Editing a minibinder against Pseudomonas ribosomal protein L9

The target was 50S ribosomal protein L9 from Pseudomonas, possibly a single domain of it.

Target sequence: DSRAAQLAELEVTITATAGDEGKLFGSIGTHDIADALTASGVEVQKSEVRLPNGTIRNVGEFDVAVHLHAEVEATVRVVVVAA

Starting binder: SRFVEAIVRVAEAGGPDAGRQVRQLFRAYYREEARRHPRGPSLDPELDFYAEVLNAAPPEAARRVFDYYIDDRLTEAERRELRRLRRRLRRRNQ

Co-folded model of the target and the binder:
Amino acid sequence: DSRAAQLAELEVTITATAGDEGKLFGSIGTHDIADALTASGVEVQKSEVRLPNGTIRNVGEFDVAVHLHAEVEATVRVVVVAA
Amino acid sequence: SRFVEAIVRVAEAGGPDAGRQVRQLFRAYYREEARRHPRGPSLDPELDFYAEVLNAAPPEAARRVFDYYIDDRLTEAERRELRRLRRRLRRRNQ
């Protein structure tokens, strides 16, 4: 899957509302990540994004799994920064 | 609150743009919360707010809010906690 190769080299930045210690108000969910990846040029549906420990709730760098096919998985780097 | 009423109103109306509008309202709520609590959220108030919105909405609107914003943000454990919170809040209001 060509999307897997594209995702392996991709880093997306999501700006979020955070407190002074980096904890997010609200969270970053699968829809937010799918939107960011699609906006960067790789079409991804929210159903393809995996967050097994729940949503992202802190600023930081996260490796996020994207299941494109039953046996095809890519990892994308998601960087969450404070607005 | 204004955010609860606005979210419910948008979800009751429905339509093709309602999901985007609901997501924007949740984000606006969190921007206001950040102003009030600059160090960060105290405890995990996200589930409390979800419960408040869902209990204020008629059943069909509540389902829409859950589908538009809440569903993809919860683990199964958090879903169970949300159901518990909703029941507790309903008992207090009865």

All structures and effects on binding described here were predicted by computer, and none was measured.

The first round, Ala34Leu, left predicted affinity about the same. In the binder's second helix, alanine already lay against target Phe25. Leucine kept that contact and also reached target Thr17, but the extra reach brought no apparent benefit, so the starting binder remained the working design.

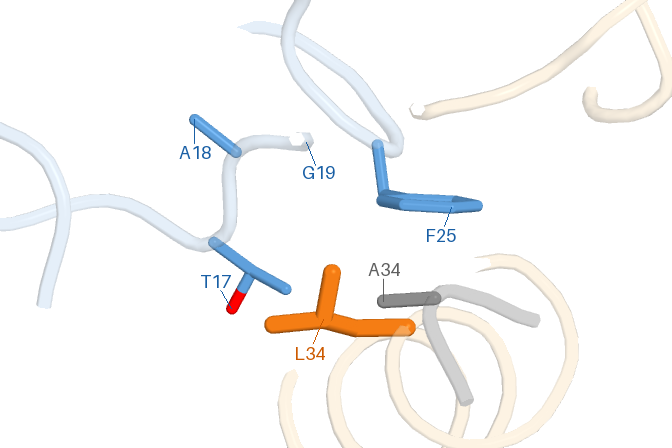
Ala34Leu beside target Thr17 and Phe25, with the old side chain in gray, the new one in orange and target residues in blue. Here and below, any dashes link polar atoms that lie close in one sampled model; the discussion ignores those that don't recur across predictions.

Glu78Ala also ranked level and was set aside. It removed a salt bridge between the binder's fifth helix and target Arg57. Binder Arg27 meanwhile paired with target Asp32, so the lost bridge may have been either dispensable or offset.

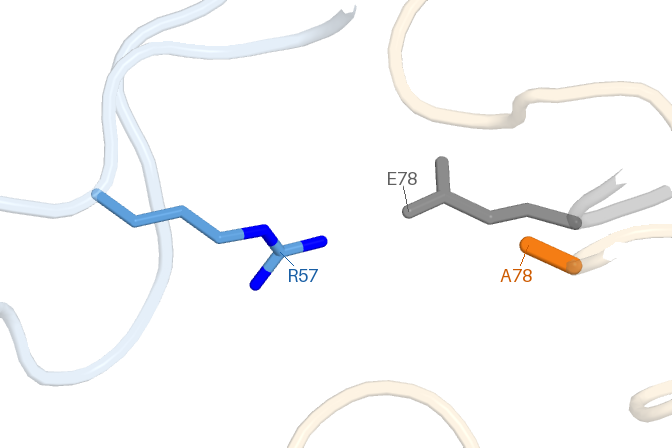
Glu78Ala with target Arg57.

Arg39Lys made little difference to the modelled interaction and was not kept. This loop arginine had hydrogen bonded to target Asp20, backbone to backbone. Lysine preserved the positive charge but only grazed target Gly19, Asp20 and Glu21.

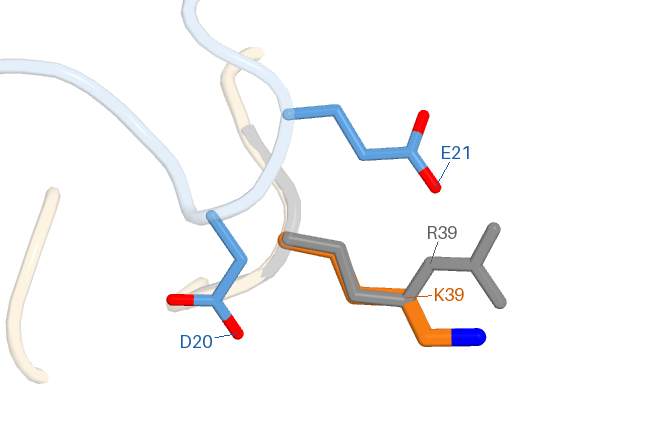
Arg39Lys near target Asp20 and Glu21.

Ala34Thr was expected to reduce affinity and was dropped. Where alanine had rested on target Phe25, the threonine variant could not be placed reliably on the target. Since leucine had been tolerated, size alone was an unlikely cause. Threonine's polar, branched side chain may suit a helix facing an aromatic ring poorly.

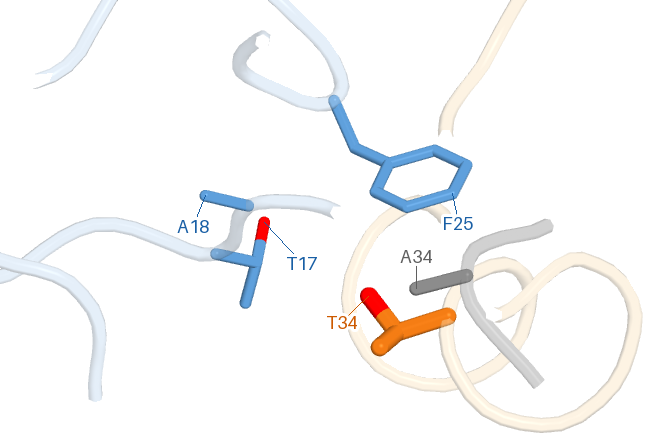
Ala34Thr with target Thr17, Ala18 and Phe25.

With Arg39Asp the ranking hardly moved, and the working design stayed put. The backbone bond to target Asp20 gave way to a close approach of like charges, while binder Arg27, Asp72 and Arg73 gained polar contacts elsewhere. Charge at position 39 seemed to matter little overall.

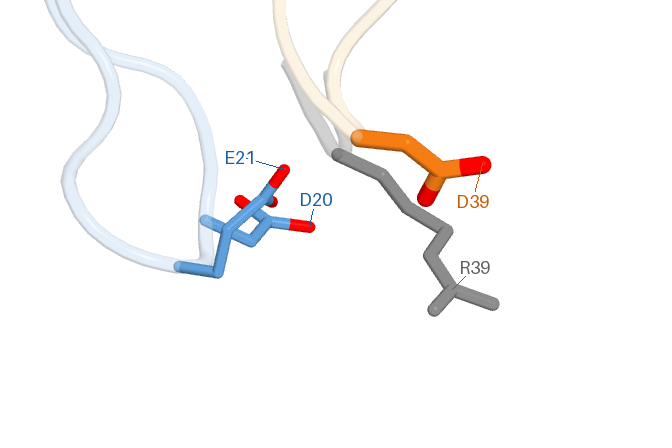
Arg39Asp near target Asp20 and Glu21.

Arg73Gln made the modelled interaction much stronger and became the working design. The loop arginine had bonded to the backbone of target Ser27, paired with Asp32 and leaned on Thr55. Glutamine gave up the latter two but nestled against Ser27, bonding to both its backbone and side chain, and added a main-chain bond to target Arg57. Next door, binder Asp72 settled onto target Gly29 and the Thr30 backbone. A shorter, neutral side chain probably let this loop fit more closely, outweighing the lost salt bridges, which included one from binder Glu46 to target Arg57.

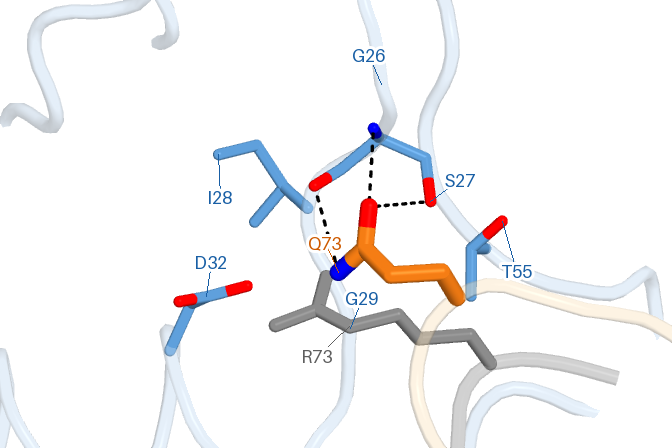
Arg73Gln among target Ser27, Gly29, Asp32 and Thr55.

Asp72Ala ranked far lower and was discarded. Aspartate had hydrogen bonded to the side chain of target Thr30 and the backbones of Thr30 and His31, whereas alanine only brushed the area. These residues begin a target helix, where exposed backbone NH groups welcome a carboxylate. That capping role was apparently worth more than any repulsion from nearby target Asp32.

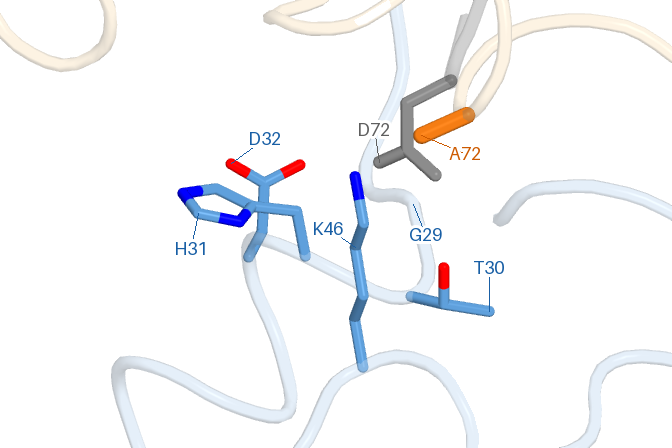
Asp72Ala by target Gly29, Thr30, His31 and Asp32.

Tyr30Asp was expected to enhance affinity and was carried forward. In the binder's second helix, tyrosine had covered target Phe25 and Gly26. Aspartate touched only Phe25, and binder Arg27 gained a hydrogen bond to the target's Ser27 backbone. Aspartate is no natural partner for an aromatic ring, so the benefit may have come from removing bulk.

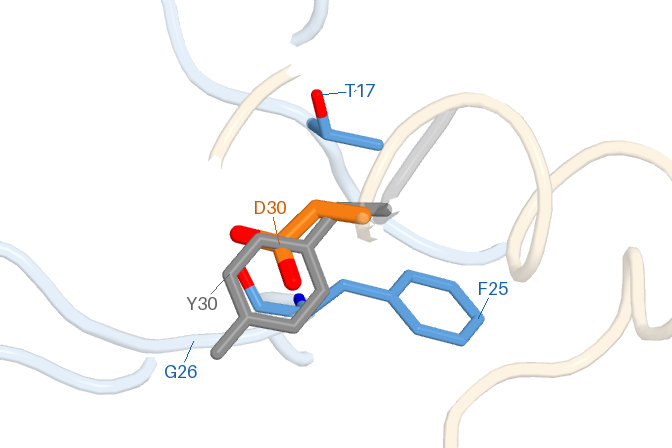
Tyr30Asp with target Phe25 and Gly26.

After Asp71Leu, the modelled interaction was much weaker, and the edit was rejected. Neither side chain made a lasting contact with the target, yet the binder shifted and its Gln73 no longer sat snugly on target Ser27. Asp71 may help shape the loop that presents Asp72 and Gln73, though the contacts did not establish this.

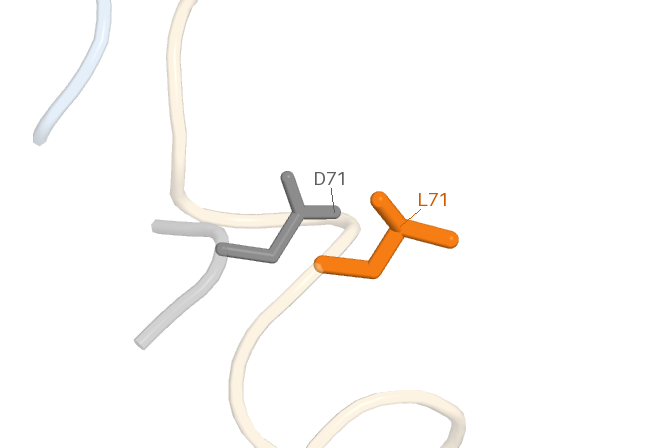
Asp71Leu, with the old binder laid onto the new pose and no target residue close enough to draw.

Pro38Leu was predicted to reduce affinity sharply and was not adopted. Proline's backbone had bonded to that of target Asp20, while leucine held no persistent contact. Salt bridges from binder Arg23 to target Asp32 and from binder Asp44 to target Arg57 also vanished. The rigid proline ring plausibly held this loop in a useful shape.

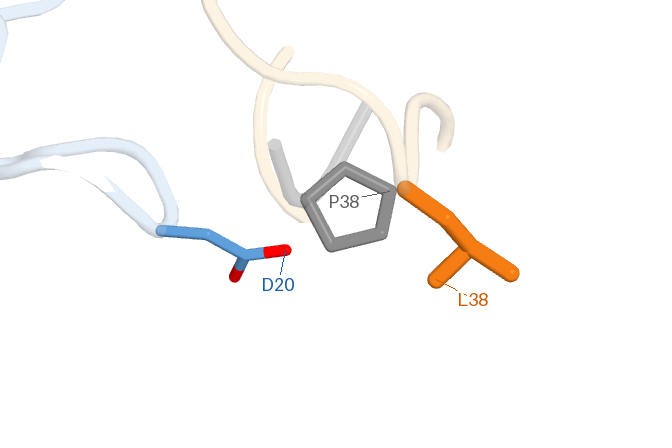
Pro38Leu near target Asp20.

Pro41Ala fell far down the ranking and was dropped too. In the same binder loop, this proline had fitted against target Lys23, Leu24 and Phe25. With alanine, no dependable binding arrangement emerged. The ring probably supplied both nonpolar surface and stiffness that a methyl group could not replace.

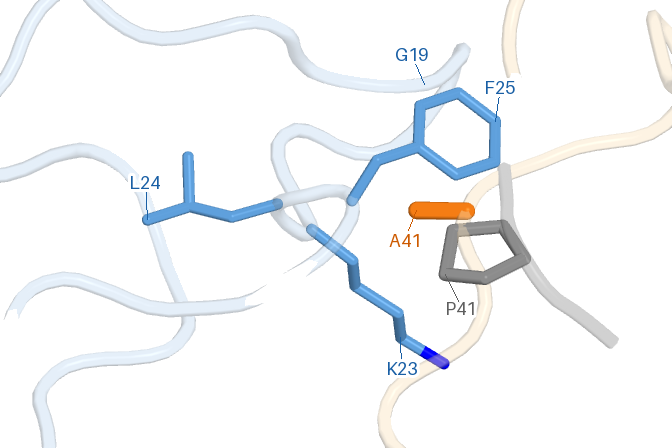
Pro41Ala with target Lys23, Leu24 and Phe25.

Ala34Met gave a much weaker modelled interaction, so alanine stayed. The binder's placement became uncertain, leaving no trustworthy contacts to compare with alanine's touch on target Phe25. Why methionine fared so much worse than leucine was unclear, particularly as the working design had changed in between.

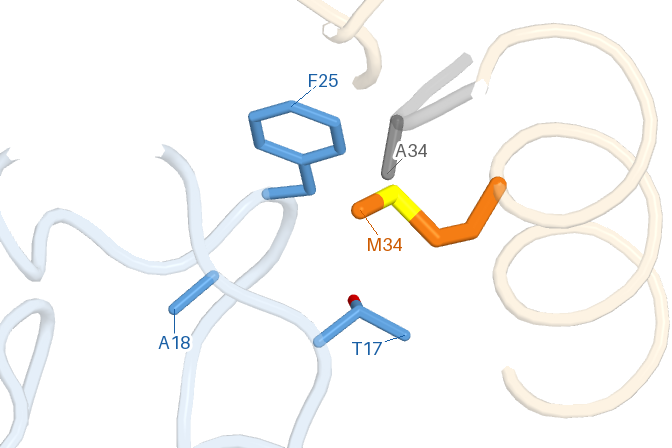
Ala34Met with target Thr17, Ala18 and Phe25.

Pro45Ala ranked higher and joined the working design. This proline, in the binder's third helix, had only skimmed target Arg57, and alanine made no regular contact. The changes lay elsewhere: binder Glu46 regained its salt bridge to target Arg57 as binder Asp44 lost its own, and binder Gln73 added main-chain bonds to target Ser27 and Thr55. Removing proline may have let the helix settle differently.

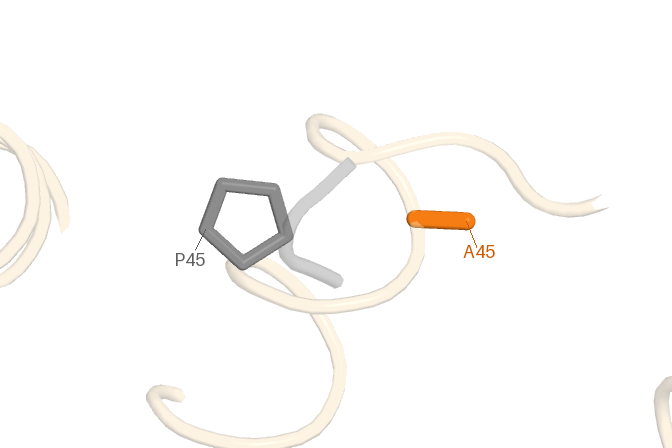
Pro45Ala, with the old binder laid onto the new pose and no target residue near enough to draw.

Gln73His left expected affinity essentially unchanged, and glutamine was retained. Histidine preserved the hydrogen bonds to target Ser27 and Arg57, lost the one to Thr55, and rested on Ile28 instead of Ser27. The site appeared to accept either of these medium-sized polar side chains more readily than arginine.

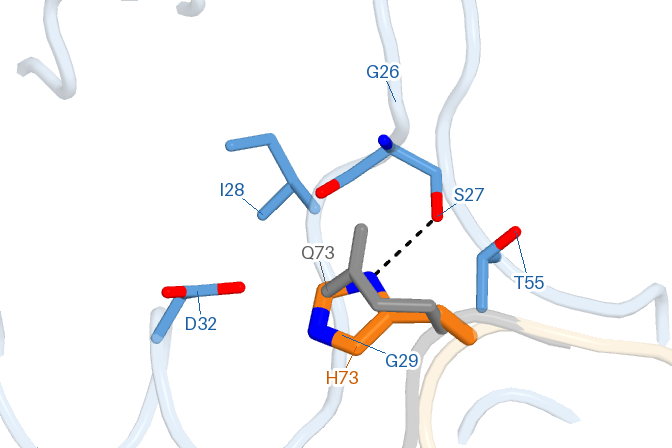
Gln73His among target Ser27, Ile28 and Thr55.

For Arg23Gln, the modelled interaction was about as strong as before, and the edit was left out. From the binder's second helix, arginine had lain against and bonded to target His31 while forming a salt bridge with Asp32. Glutamine offered just hydrogen bonding to Asp32, suggesting that a positive charge was optional here.

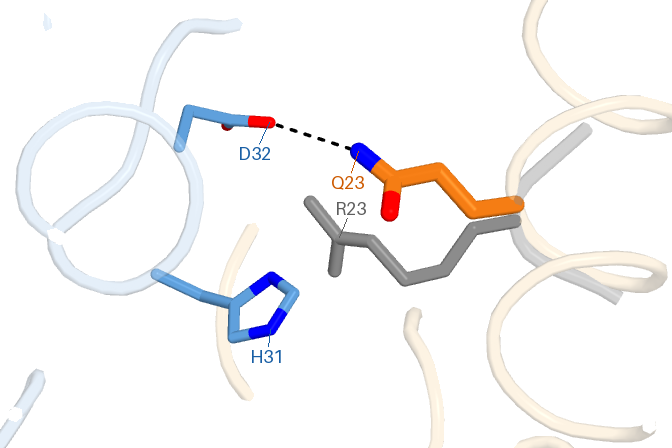
Arg23Gln with target His31 and Asp32.

Asp30Glu ranked about even and was not taken up. Both acids touched target Phe25, and binder Glu46 picked up a bond to the target's Gly26 backbone. The tie fitted the idea that shedding the tyrosine ring mattered more than the exact length of its replacement.

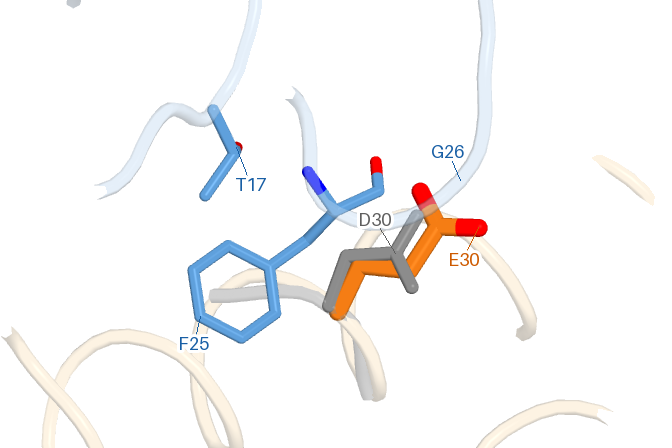
Asp30Glu with target Phe25 and Gly26.

The best design overall carried Arg73Gln + Tyr30Asp + Pro45Ala. It ranked far higher than the starting binder, and its interface was predicted with confidence.

Final binder: SRFVEAIVRVAEAGGPDAGRQVRQLFRAYDREEARRHPRGPSLDAELDFYAEVLNAAPPEAARRVFDYYIDDQLTEAERRELRRLRRRLRRRNQ

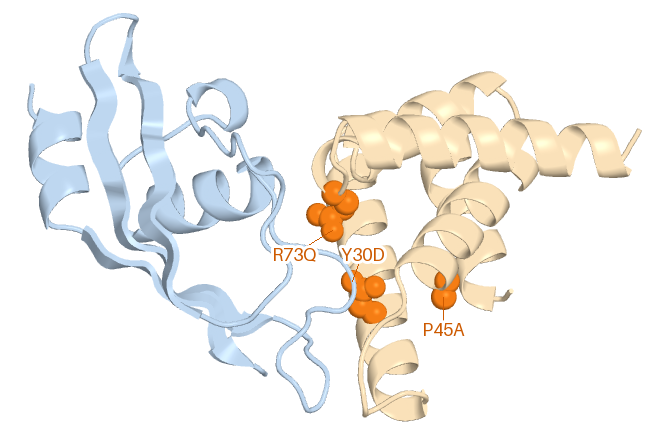
The final complex, with the target in pale blue, the binder in pale orange and side chains that differ from the start as orange spheres.

On this target, the predictions favored close hydrogen bonding along Ser27 to His31. That meant aspartate at binder position 72, capping the target helix, and glutamine or histidine at 73 in place of arginine. Around target Phe25 they favored Pro41, a small Ala34 (leucine was tolerated early on) and aspartate or glutamate over tyrosine at binder position 30. Binder Pro38, facing target Asp20, and Asp71, with no steady contact, both seemed worth keeping, probably for loop shape, while position 45 did better with alanine than proline.

Charged side chains at binder positions 23, 39 and 78 could each be changed at little predicted cost. The edits to avoid were threonine or methionine at 34, leucine at 38 or 71, and alanine at 41 or 72.